Researcher: The target is an Ig-like domain-containing protein from Entelegynae: MPFSVRPVIEPFHLPPSVQMGQRLSITCTVVKGDPPISLRWLRDERDLPKDGDVRIHNLADYSSTLLFDPVKPEHRANYTCVASNEAGSERHSAAMVIHGMHTTTT

The starting nanobody, numbered sequentially along its chain, is: QVQLAESGGGLVQPGGSLRLSCSASGGDIFLYRMGWYRQAPGKQRELVASIEPGGSDDTNYADSVKGRFTISRDNVEKRVYLEMNNLKPEDTAVYYCNADSQTDDYWGQGTQVTVSS

Modeller: All structures and changes in binding described here are computed, not measured.

Researcher: What does Asp28→Val + Phe30→Gln + Gln102→Phe do to the nanobody?

Modeller: Computed binding goes down sharply. In the parent, Phe30 of CDR1 rests on target Pro36, Asn85 and Glu86, while Asp28 only grazes Pro36. Gln102 of CDR3 lies against target Arg40 and Ile56 and hydrogen-bonds to the Trp41 backbone, which a phenylalanine side chain cannot do. The variant has no reliable pose, and no single mutation can be blamed.

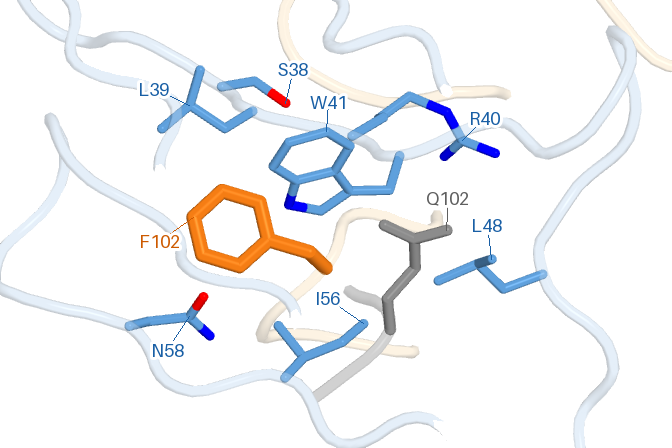
Gln102→Phe, with the old side chain gray, the new one orange, and target residues including Arg40, Trp41 and Ile56 blue. These views use one predicted model apiece and draw its polar contacts as dashes; the discussion ignores those that don't recur across predictions.

Researcher: And Leu31→Trp + Gln102→Leu?

Modeller: It ranks far lower than the parent. Leu31 of CDR1 fits against target Pro36, Ile37 and Ser38, where tryptophan may be too bulky. Leucine at 102 has no polar group to bond with the target's Trp41 backbone. Both explanations are inferences, since the variant cannot be placed with confidence.

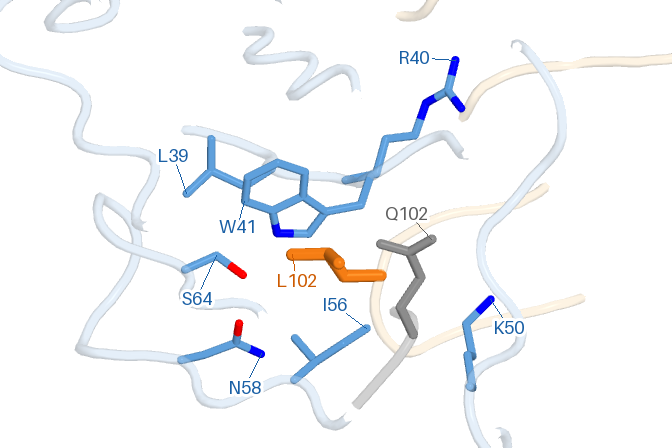
Gln102→Leu beside target Arg40, Trp41, Lys50 and Ile56.

Researcher: What about Asp28→Gly alone?

Modeller: The predicted effect is negative. Asp28 merely brushes target Pro36 and the variant has no dependable pose, so contacts explain little. Glycine might make CDR1 too flexible.

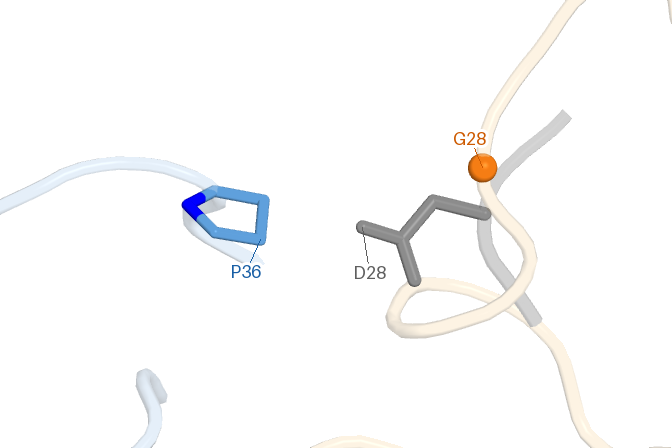
Asp28→Gly near target Pro36.

Researcher: How does Arg33→Leu + Pro53→Arg + Ser101→Gly fare?

Modeller: It comes out behind in the prediction. The parent's Arg33 forms a salt bridge with target Asp47, which leucine cannot keep. Pro53 of CDR2 leans on target Arg40, so an arginine there could be repelled, while Ser101 hardly reaches that residue. Either charge change could matter, but the new arrangement is uncertain.

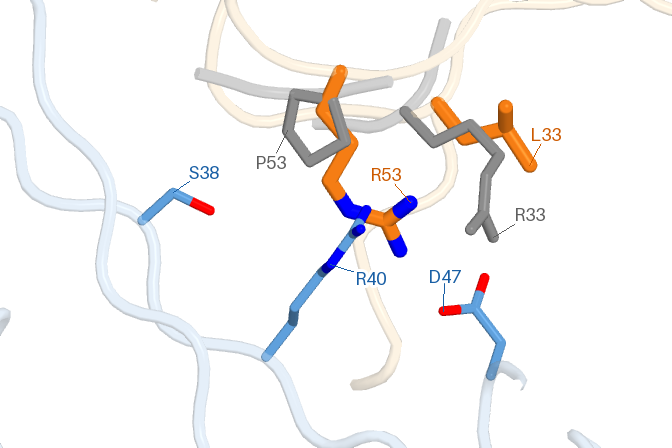
Pro53→Arg + Arg33→Leu with target Ser38, Arg40 and Asp47.

Researcher: And Gly55→Asn, in CDR2?

Modeller: That ranks lower, so the starting design remains the parent. Gly55 has only a glancing contact with target Asn85, and the variant finds no convincing pose. The loop may need glycine's small size or backbone freedom, though the contacts do not establish this.

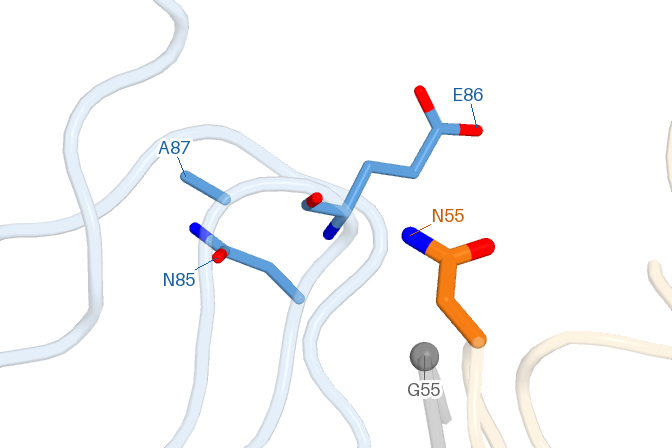
Gly55→Asn, laid onto the parent's pose, near target Asn85, Glu86 and Ala87.

Researcher: What happens with Gly54→Tyr + Gln102→Asn?

Modeller: Computed binding goes up, and this becomes the parent. Gly54 scarcely meets target Ser84, whereas Tyr54 bonds to it through its own backbone and lies against Asn85 and Glu86. The shorter Asn102 keeps glutamine's contacts, including the hydrogen bond, and adds packing on target Trp41. Elsewhere, the backbones of binder Leu31 and Ser101 gain hydrogen bonds to target Ser38 and Lys50, respectively. Binder Arg33 takes over from Pro53 against target Arg40, and Phe30 leaves target Glu86. The interface seems to resettle, and either mutation could be responsible.

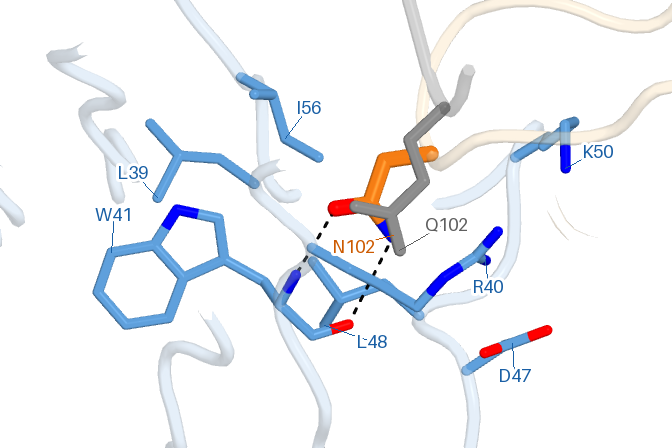
Gln102→Asn among target Arg40, Trp41, Lys50 and Ile56.

Researcher: On that parent, what does Leu31→Met + Asp100→Tyr + Ser101→Thr do?

Modeller: The predicted effect is strongly negative. Asp100 of CDR3 forms salt bridges with target Arg40 and Lys50, and tyrosine removes the charge that suits this basic pair. That is a plausible cause, but Leu31 and Ser101 also contact the target, and there is no trustworthy pose to show what survives.

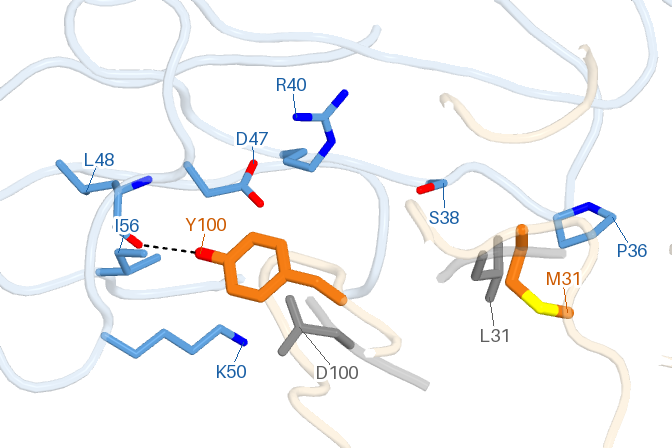
Asp100→Tyr + Leu31→Met with target Pro36, Ser38, Arg40 and Lys50.

Researcher: And Tyr32→Trp + Arg33→Trp + Asp105→His?

Modeller: It falls far behind in the prediction. Tyr32 and Asp105 only skim target Arg40 and Lys50, respectively, but Arg33 supplies the salt bridge to target Asp47. Losing it while crowding large rings into CDR1 may explain why no clear binding mode emerges.

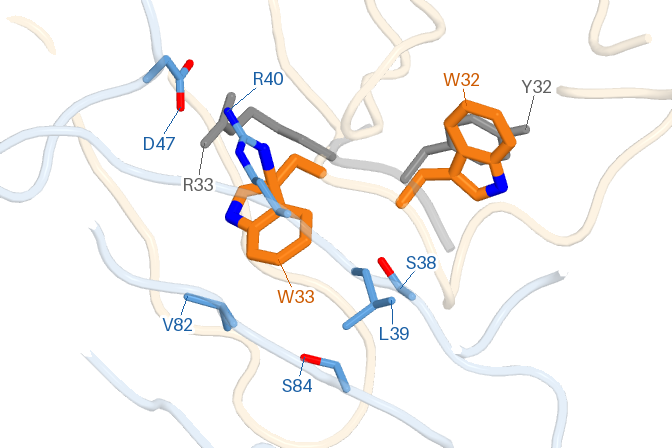
Arg33→Trp + Tyr32→Trp near target Ser38, Arg40 and Asp47.

Researcher: What about Leu31→Asn + Tyr32→Ala + Asn102→Phe?

Modeller: This ranks much lower. Asparagine replaces the hydrophobic side chain lying on target Pro36, Ile37 and Ser38, and alanine removes a ring that might support CDR1. Phenylalanine cannot reproduce Asn102's hydrogen bond to the target's Trp41 backbone. The variant's placement is unresolved, and all three could contribute.

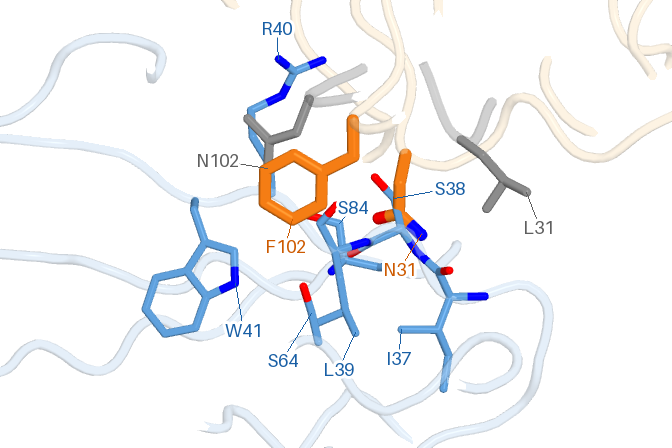
Asn102→Phe + Leu31→Asn, laid onto the parent's pose, with target Ile37, Ser38, Arg40 and Trp41.

Researcher: How does Phe30→Ile + Pro53→Ala + Asp58→Asn compare?

Modeller: It comes out ahead in the prediction, and all three mutations carry forward. Phe30 has no persistent target contact in the parent, whereas Ile30 settles on target Pro36, a natural hydrophobic partner. Ala53 just grazes target Ser38, and neighboring Tyr54 now packs against that serine, perhaps because removing proline lets CDR2 adjust. Position 58 makes no lasting contact before or after. The credit cannot be divided.

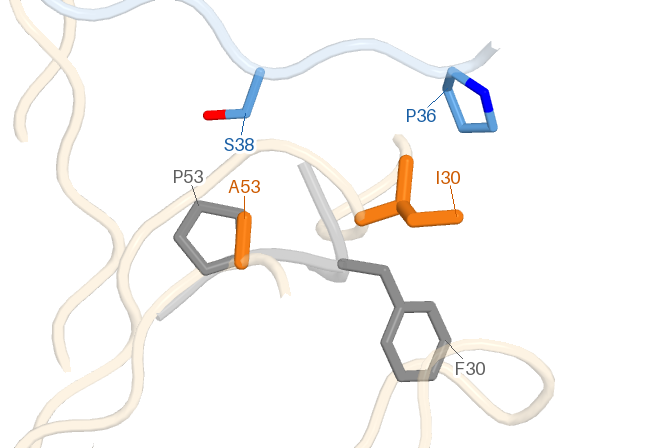
Phe30→Ile + Pro53→Ala, with the old binder laid onto the new pose, beside target Pro36 and Ser38.

Researcher: What does Asn102→Ile + Asp105→Trp give?

Modeller: Computed binding goes down steeply. Isoleucine cannot make Asn102's side-chain hydrogen bond to target Trp41. Asp105 sits against target Lys50 in this parent, and tryptophan trades a complementary charge for bulk. No reliable pose results. Each variant with a hydrophobic residue at 102 fares poorly, though always alongside other mutations.

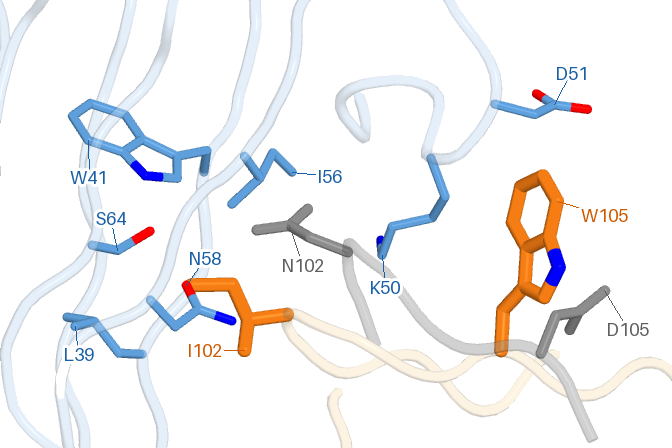
Asn102→Ile + Asp105→Trp with target Trp41, Lys50 and Ile56.

Researcher: And Asn102→Asp alone?

Modeller: The predicted effect is positive, making this the new parent. Asp102 retains the hydrogen bond to the target's Trp41 backbone and the packing on Arg40 and Ile56. It gives up packing on Trp41, but its own backbone now bonds to target Lys50. Here the gain belongs to one mutation. Aspartate is about the size of asparagine, and its negative charge probably suits these basic surroundings, although no salt bridge is modelled for it.

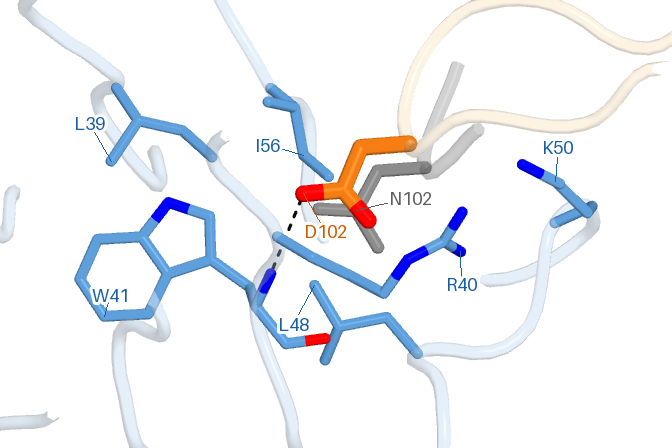
Asn102→Asp among target Arg40, Trp41, Lys50 and Ile56.

Researcher: What about Asp104→Glu?

Modeller: It ranks about level, so the parent stays. Either side chain makes only marginal contact with target Lys50. The charge is conserved, and the extra length apparently finds nothing useful.

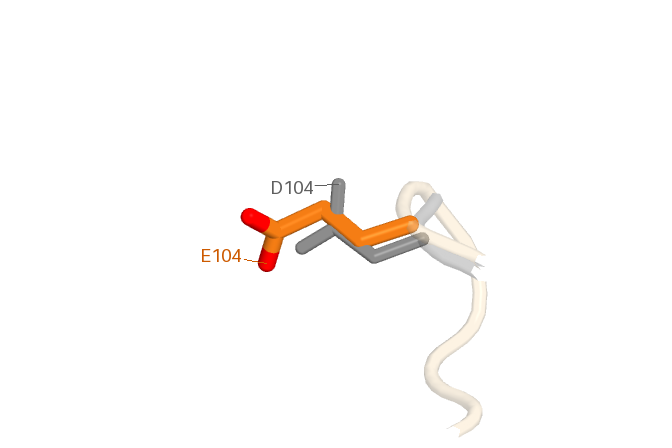
Asp104→Glu, with no target residue close enough to be drawn.

Researcher: How does Tyr54→Gly + Asn58→Asp + Asp102→Asn fare?

Modeller: Computed binding is essentially unchanged, and the parent is kept. Tyr54 hydrogen-bonds to the target's Pro36 backbone and covers Ser38, Ser84, Asn85 and Glu86, nearly all of which glycine gives up. However, binder Gly55 gains a backbone-to-backbone bond with target Asn85, Ile30 reaches target Glu86, and the Leu31 backbone bonds to target Ser38. Asn102 keeps aspartate's contacts and adds packing on target Trp41, while position 58 stays uninvolved. These gains may offset the loss, so tyrosine appears dispensable in this combination.

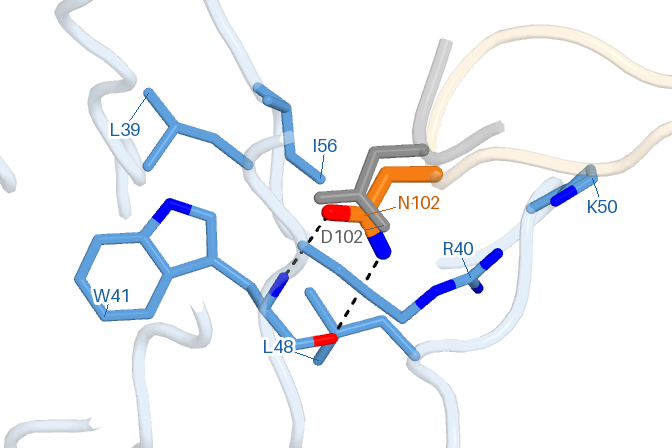
Asp102→Asn beside target Arg40, Trp41, Lys50 and Ile56.

Researcher: And Tyr54→Lys?

Modeller: That comes out behind in the prediction. Lys54 lies against target Glu86 and forms a salt bridge with it, but loses tyrosine's bond to Pro36 and its packing on Ser38, Ser84 and Asn85. The charge pair seemingly cannot replace that broad coverage, and the compensating contacts of the glycine variant do not appear.

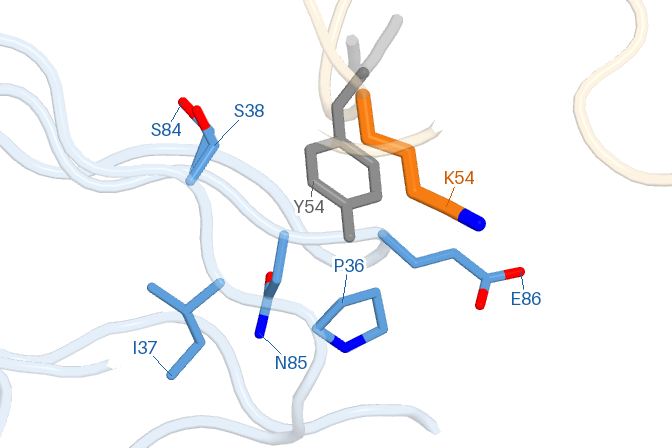
Tyr54→Lys with target Pro36, Ser38, Ser84, Asn85 and Glu86.

Researcher: What does Tyr54→Asp do?

Modeller: It ranks far lower. Aspartate lacks the ring's reach, and the variant has no credible pose. Lost packing alone is an unlikely explanation, given the glycine variant. A negative charge near target Glu86 probably adds repulsion, which would also explain why aspartate fares worse than lysine.

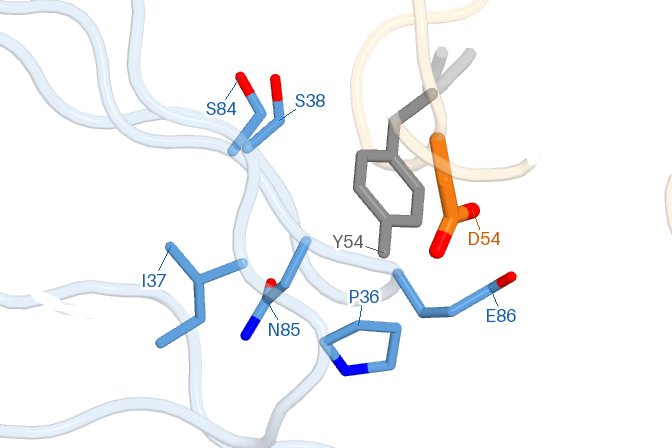
Tyr54→Asp, laid onto the parent's pose, near target Pro36, Ser38, Asn85 and Glu86.

Researcher: Which design is best overall?

Modeller: The one carrying Phe30→Ile + Pro53→Ala + Gly54→Tyr + Asp58→Asn + Gln102→Asp. It ranks far higher than the start, and its interface is predicted with moderate confidence. Its sequence is: QVQLAESGGGLVQPGGSLRLSCSASGGDIILYRMGWYRQAPGKQRELVASIEAYGSDNTNYADSVKGRFTISRDNVEKRVYLEMNNLKPEDTAVYYCNADSDTDDYWGQGTQVTVSS

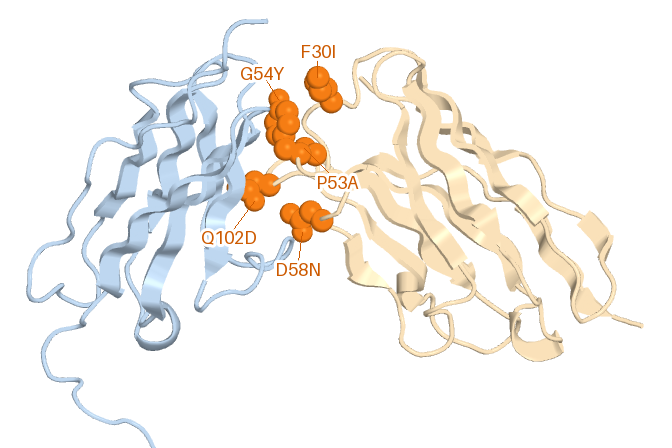
The whole final complex, with the target pale blue, the binder pale orange and the side chains that differ from the start as orange spheres.

Researcher: What does this target want from a binder?

Modeller: The predictions favor short acidic side chains in CDR3 facing target Arg40 and Lys50. Binder Asp100 supplies the salt bridges, and Asp102, the best isolated gain, hydrogen-bonds to the target's Trp41 backbone. Beside them, the Ser101 backbone bonds to target Lys50 and Thr103 rests on target Ile56.

In CDR1, they favor medium-sized hydrophobic residues, Ile30 and Leu31, around target Pro36, with Arg33 paired to target Asp47. In CDR2, Tyr54 spans target Ser38 and the stretch from Ser84 to Glu86, although glycine ties when accompanied by other mutations.

They argue against a charge at binder position 54, especially a negative one, and against Asp28→Gly and Gly55→Asn, however light those residues' contacts look. Hydrophobic residues at 102 and replacements of Leu31, Arg33 or Asp100 also look unfavorable, though that evidence comes only from combined mutations.